# Designing a minibinder for a BolA family regulator

The target is a BolA family transcriptional regulator from Coxiellaceae.

Target sequence: MLSFQKNRVMQIRKRLTEVFHPEKLIVLDESSHHINHVNEKKGHFSISITAEVFKNKDLVDCHRMVYDALHDLIKTDIHALSIRVKAS

Starting minibinder: NLLAAAAAAGKNLSPEELEERLLIQARTAADVARQAIEENGKPPSRITLPLGKIKGRRVRVTFTADQLKRMAESEEALMAIPRESLKKLQ

Predicted structure:
């Protein structure tokens, strides 16, 4: 039923785990937040990531690192990302 | 192919590539602003991000605090503000 969306979430999780080795990682498909079918957020994903690699980097650089890691995935079925980044 | 990709990394951006990269940078800036507002109560004073080379010039885009706040709060502003910047580059 939601297997295609779960595949995208798992792809994002796998890539971010491989690249950042995060202490905490939450990836959510935001499309299900509009149950009444108004203003659906198809292809919208939220990411909250905490990793040591973000220490001593400014927020802009951290966000760019995450976007760069997902570059090829973003060009397909991902319409938008909402990202929160924290250093461990 | 890999050779074409490596050569393109050093070449001038096409108008289509410039627009694509500008929209990516705008979304990055908007996400940074949202997180900064949540954590600090205000956006960064400005964000400057690279776009690449156009006609042999290195090109950057700068978003002011007012622009960042509007982009963080409104999808319409997020789409409109980068288009204004694009006109200045052309």
């Amino acid at each position: 039923m939601l297997s295609f969306q779960k595949n995208r979430v798992m792809q994002i999780r796998k890539r971010l785990t491989e690249v950042f080795h995060p202490e905490k990682l939450i990836v959510l498909d935001e499309s299900s937040h509009h149950i009444n079918h108004v203003n659906e957020k198809k292809g919208h994903f939220s990411i909250s990531i905490t990793a040591e690699v973000f220490k001593n980097k400014d927020l802009v650089d951290c966000h760019r690192m995450v976007y760069d890691a997902l570059h090829d995935l973003i060009k397909t079925d991902i319409h938008a990302l909402s990202i929160r980044v924290k250093a461990s | 192919n890999l050779l074409a990709a490596a050569a393109a990394a050093g070449k001038n951006l096409s108008p289509e590539e410039l627009e694509e990269r500008l929209l990516i940078q705008a979304r990055t800036a908007a996400d940074v602003a949202r997180q900064a507002i949540e954590e600090n109560g205000k956006p960064p004073s400005r964000i400057t991000l690279p776009l690449g080379k156009i006609k042999g010039r290195r090109v950057r885009v700068t978003f002011t605090a007012d622009q960042l706040k509007r982009m963080a709060e409104s999808e319409e502003a997020l789409m409109a503000i980068p288009r204004e910047s694009l006109k200045k580059l052309q």

Every structure and binding outcome here is computed, not measured in an experiment.

## E20I and E39V

What happens when two glutamates in the binder's first helix become hydrophobic?

Result: The mutant is about as likely to bind, by the model, so the starting design stays. Glu20 only grazes target Lys75, and Glu39 only grazes target Lys86. Neither replacement makes a lasting contact, which suggests these charges contribute little.

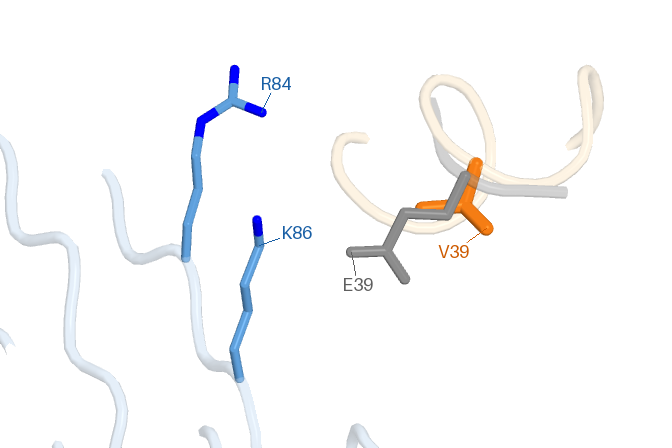
E39V near target Arg84 and Lys86, with the old side chain gray, the new one orange and target residues blue. The close-ups each come from a single predicted structure, whose polar contacts are dashed; the text counts only contacts that most of the models share.

## Q25S and V32L

Does that helix accept a shorter side chain at 25 and a longer one at 32?

Result: Predicted binding becomes far less likely, and the model cannot place the mutant reliably. Gln25 has no regular target partner, whereas Val32 rests against target Leu59, Val60 and His63. Leucine may crowd that patch, though the two substitutions are not separated.

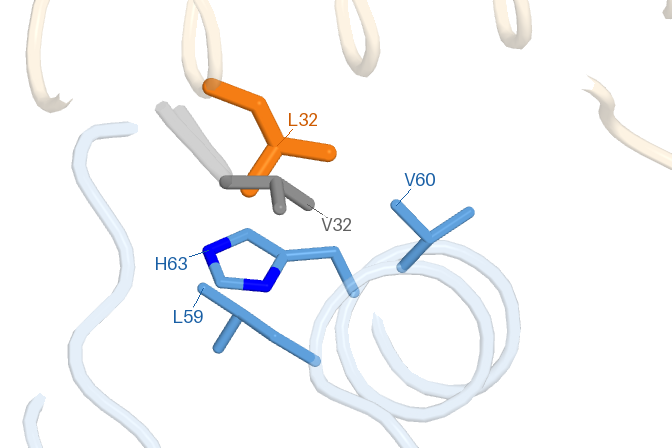
V32L beside target Leu59, Val60 and His63.

## D31W and E39M

How do tryptophan and methionine fare in place of two of the helix's acids?

Result: By the model, this mutant is much less likely to bind, and its position is uncertain. Asp31 hydrogen-bonds to target Tyr67 and lies against Ser82. Tryptophan cannot accept that bond and needs much more room. Since position 39 has already tolerated valine, Trp31 is the likelier cause.

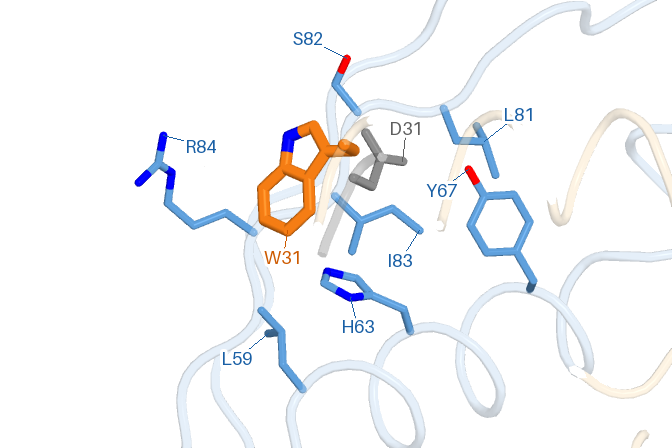
D31W among target residues including Tyr67, Ser82 and Ile83.

## E38R and E39R

What if two neighbouring charges on the helix are reversed?

Result: The modelled chance of binding falls sharply, with no dependable complex. Glu38 forms a salt bridge with target Arg84, and Glu39 lies near target Lys86. Two arginines would remove the bridge and bring positive charge against positive charge, a plausible source of repulsion.

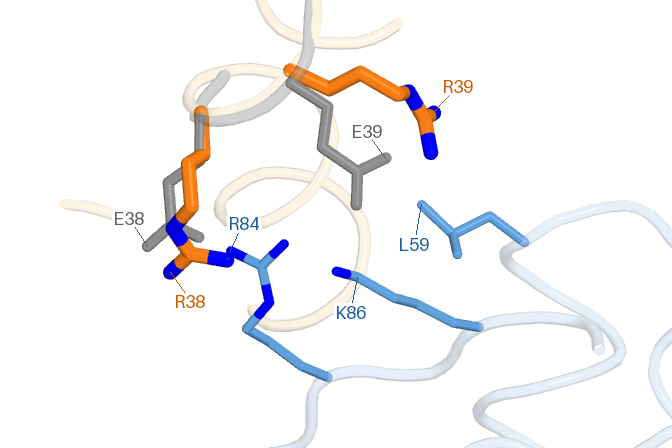
E38R and E39R overlaid on the earlier pose, near target Arg84 and Lys86.

## V32W and E39R

Can the same helix carry a tryptophan at 32 along with an arginine at 39?

Result: The model finds binding far less likely and settles on no clear arrangement. Tryptophan may be too large for the space Val32 fills against target Leu59, Val60 and His63. Arg39 could also be repelled by target Lys86, so either substitution may contribute.

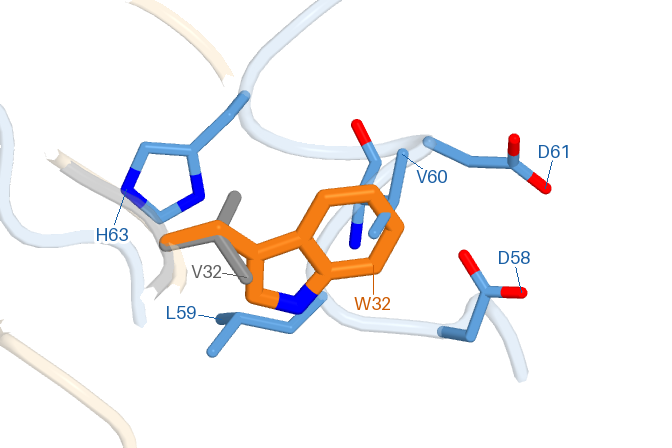
V32W overlaid on the earlier pose, by target Leu59, Val60 and His63.

## Q35V

What does exchanging one helical glutamine for valine do?

Result: This alone leaves the design much less likely to bind, by the model, and without a trustworthy pose. Gln35 lies against target Leu59 and Arg84 while hydrogen-bonding to His63 and the backbone of Val85. It thus links a target helix to a target strand. Valine is shorter and has no polar tip, so it presumably loses both links.

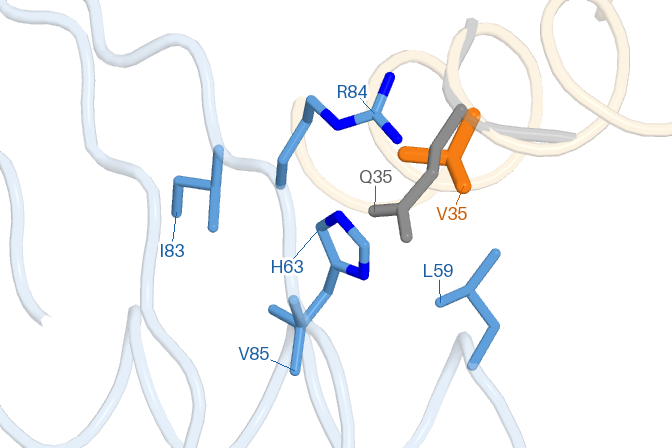
Q35V overlaid on the earlier pose, near target Leu59, His63, Arg84 and Val85.

## D31N and Q35N

How about two conservative changes to asparagine, one helical turn apart?

Result: Binding is predicted to be far less likely, and the placement is unreliable. Asn31 keeps the size of the aspartate that bonds to target Tyr67 but drops its charge. Asn35 keeps glutamine's amide but is one carbon shorter, perhaps too short to reach target His63 and Val85. This pair alone cannot tell us which matters.

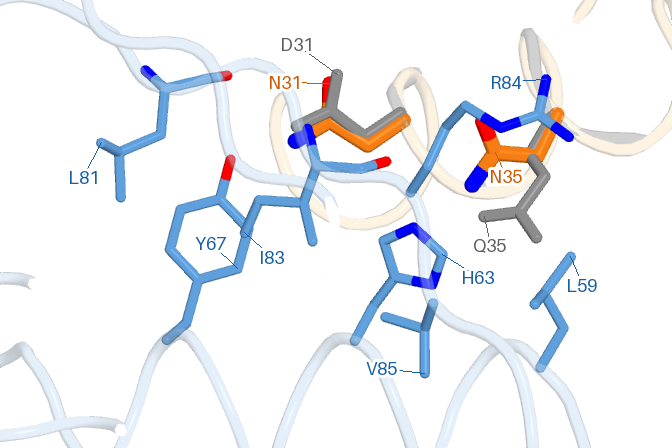
D31N and Q35N overlaid on the earlier pose, near target His63, Tyr67, Ile83 and Val85.

## A4P and L22V

What follows from a proline in the binder's opening loop and a valine in its first helix?

Result: The mutant is more likely to bind, by the model, and becomes the best design so far, with both substitutions carried forward. Neither position holds a steady target contact before or after, so the contacts do not explain the gain. An effect on the binder's own shape is possible.

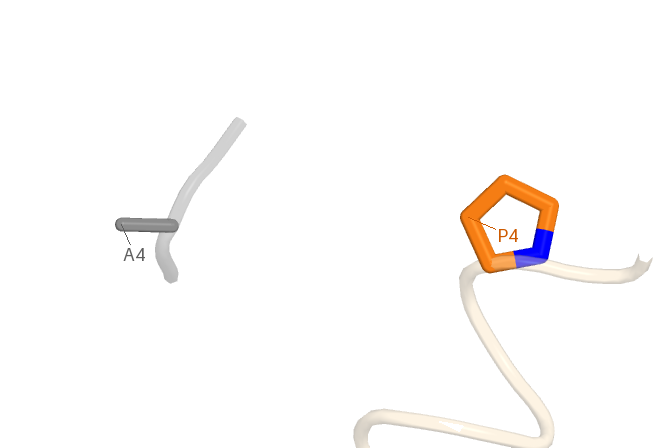
A4P, with the old binder overlaid on the new pose and no target residue close enough to draw.

## D31N

What does asparagine at 31 do by itself on this new background?

Result: The predicted likelihood of binding rises, and Asn31 is kept. In the preceding design, Asp31 hydrogen-bonds to target Tyr67 and the backbone of Ile83. Asn31 retains both bonds, still lies against Ser82 and Ile83, and adds a bond to the backbone of Leu81.

An amide can both donate and accept hydrogen bonds, which probably suits this strand's backbone better than a carboxylate that only accepts. The earlier double asparagine loss now points toward Q35N, although the background differs.

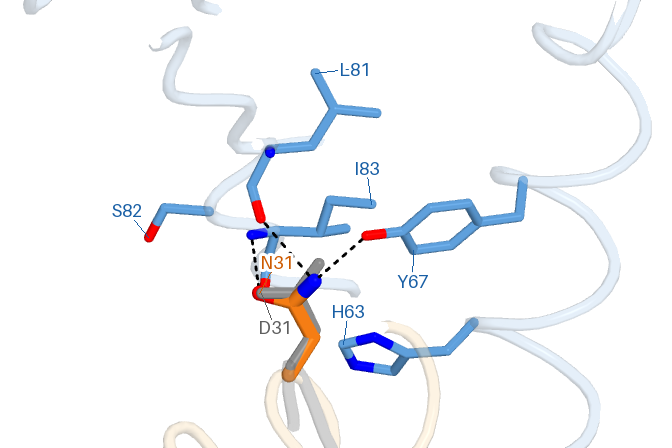
D31N beside target Tyr67, Leu81, Ser82 and Ile83.

## V32F and L49W

Is there a place for aromatic rings on both the first helix and the first strand?

Result: This mutant is far less likely to bind than the best design so far, by the model, and has no convincing pose. Binder Leu49 leans on target Arg64, while Val32 meets Leu59, Val60 and His63. Every larger residue tried at 32 has accompanied a large loss, suggesting tight space, though each came with a second substitution.

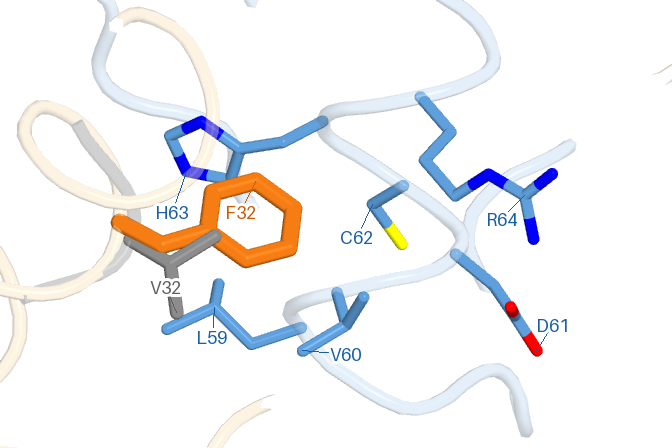
V32F overlaid on the earlier pose, near target Leu59, Val60, His63 and Arg64.

## E38N and P50S

What if small, neutral polar residues enter the helix at 38 and the strand at 50?

Result: The model rates binding as much less likely and cannot position the binder with confidence. Glu38 lies along target Arg84 and pairs with its charge, while Pro50 rests on target Arg64. Asparagine cannot form the salt bridge, and serine lacks proline's ring and rigidity. Either loss could matter.

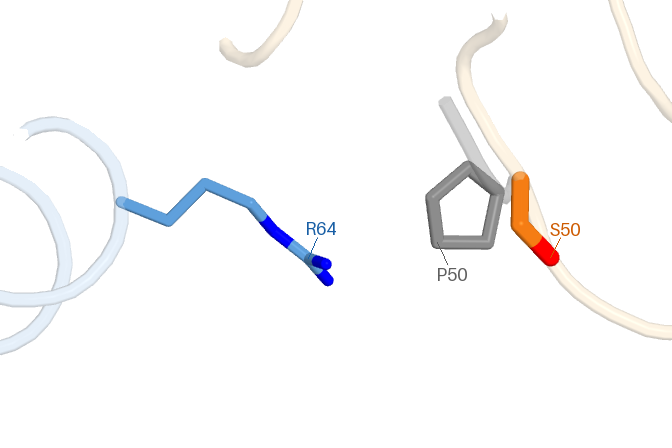
P50S overlaid on the earlier pose, beside target Arg64.

## Q35Y and P50Q

Would larger polar side chains serve at helix position 35 and strand position 50?

Result: The computed prospect of binding drops steeply, leaving no well-defined complex. Tyrosine's single hydroxyl on a rigid ring is unlikely to reproduce Gln35's bonds to target His63 and Val85. Gln50 also removes the proline that meets target Arg64, so the blame cannot be assigned to one position.

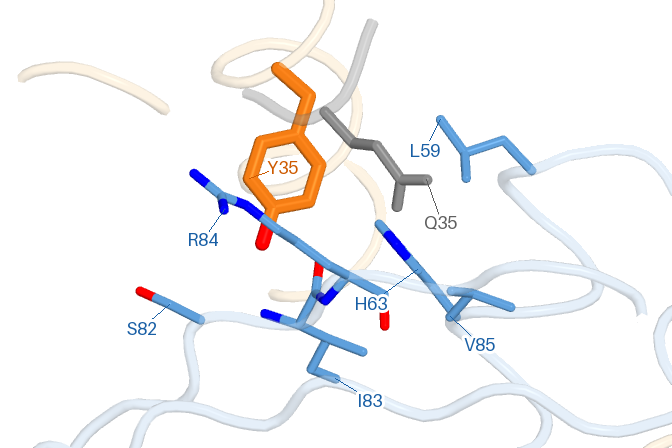
Q35Y among target residues including Leu59, His63, Arg84 and Val85.

## L49Y

How does a tyrosine on the binder's first strand fare alone?

Result: The mutant is about equally likely to bind, by the model, and Leu49 stays. Where leucine touches target Arg64, tyrosine touches Val60, and elsewhere binder Glu20 gains a salt bridge to target Lys75. These exchanges bring no clear net benefit. Position 49 can evidently hold a ring, which casts more suspicion on Phe32 in the earlier pair, though tryptophan is bulkier than tyrosine.

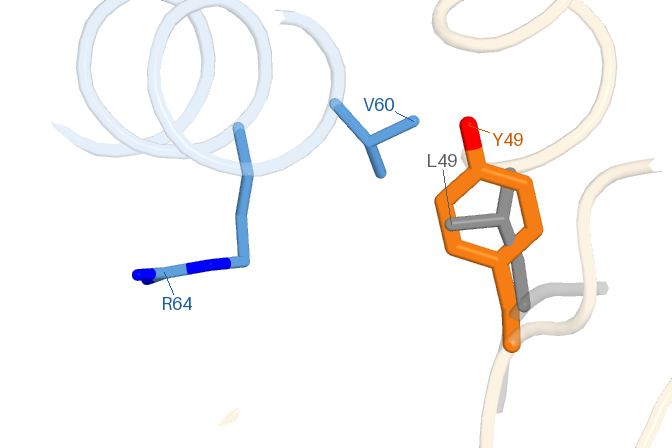
L49Y near target Val60 and Arg64.

## R27M and E75K

What comes of removing a positive charge from the first helix and adding one to the third?

Result: The mutant is less likely to bind, by the model, and is set aside. Beforehand, binder Arg27 only brushes target Tyr67 and His79, and binder Glu75 brushes His79. The mutant adopts a different pose: Met27 meets target Leu59, Val60 and His63, while Lys75 touches Val60 and forms salt bridges with Asp58 and Asp61. Met27 takes the patch Val32 had used, so these contacts seem to replace the earlier arrangement instead of reinforcing it.

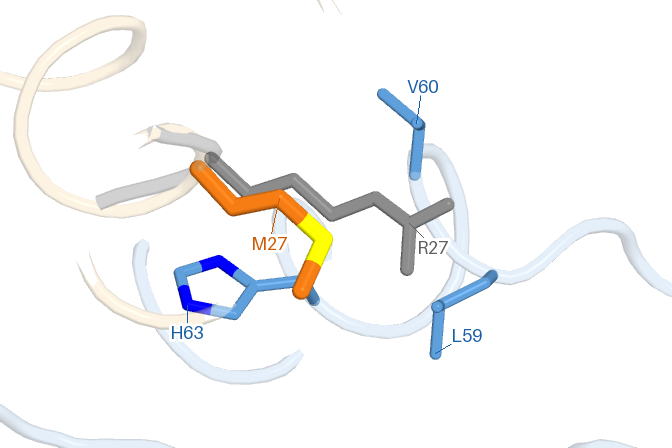
R27M by target Leu59, Val60 and His63, with the old binder overlaid on the new pose.

## A5L and T28L

What do leucines in the opening loop and the first helix change?

Result: By the model, the mutant is more likely to bind, and it takes over as the best design so far with both leucines. Thr28 makes only glancing contact with target His63, Arg64 and Tyr67 in the preceding design, whereas Leu28 sits against all three. A longer nonpolar side chain plausibly fills the space between the two rings and the arginine's carbon chain. Position 5 has no steady contact either way, so Leu28 is the likelier contributor, though it is not tested alone.

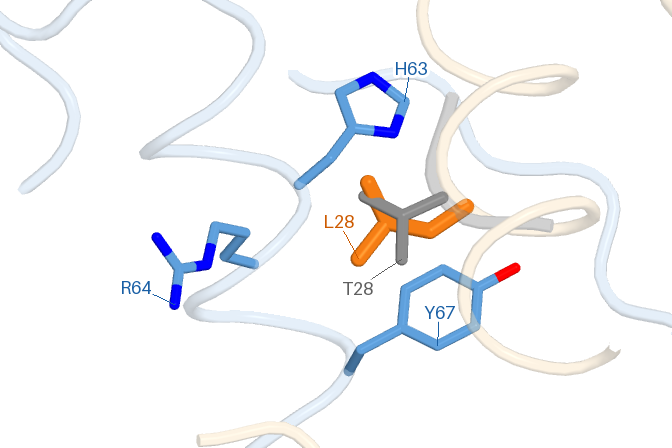
T28L against target His63, Arg64 and Tyr67.

## E20Q and E75R

Does it matter if one glutamate in the first helix turns neutral and one in the third turns positive?

Result: The modelled likelihood of binding is essentially unchanged, and neither substitution is kept. Binder positions 20 and 75 lack lasting target contacts both before and after, consistent with their charges mattering little in this pose.

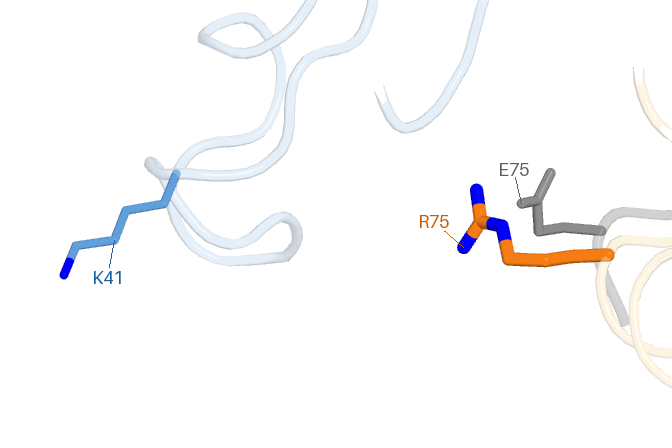
E75R with target Lys41.

## What the target wants from a binder

The best design overall carries A4P, A5L, L22V, T28L and D31N. By the model, it is far more likely to bind than the starting design, and its interface is predicted with confidence.

Final sequence: NLLPLAAAAGKNLSPEELEERVLIQARLAANVARQAIEENGKPPSRITLPLGKIKGRRVRVTFTADQLKRMAESEEALMAIPRESLKKLQ

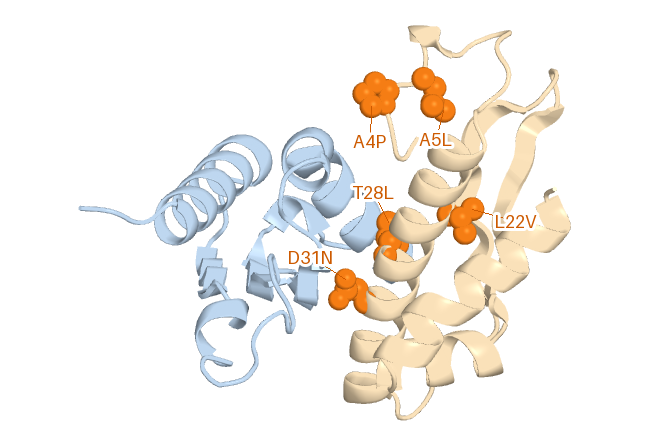
The final complex, with the target pale blue, the binder pale orange and side chains that differ from the start as orange spheres.

The predictions favor a binder helix with nonpolar side chains facing the target's helix: leucine at 28 against His63, Arg64 and Tyr67, and a compact valine at 32 against Leu59, Val60 and His63. On the binder's strand, Ile47 covers target Val60, while Leu49 and Pro50 rest on Arg64. Tyrosine is tolerated at 49.

Along the target's strand, they favor polar groups of matching length. Binder Asn31 bonds to the backbone of Leu81 and Ile83 as well as to Tyr67, Gln35 spans His63 and the backbone of Val85, and Glu38 pairs with Arg84.

The clearest thing to avoid is replacing Gln35. Paired substitutions also warn, less directly, against bulk at 31 or 32, positive charge facing target Arg84 and Lys86, and giving up Glu38 or Pro50.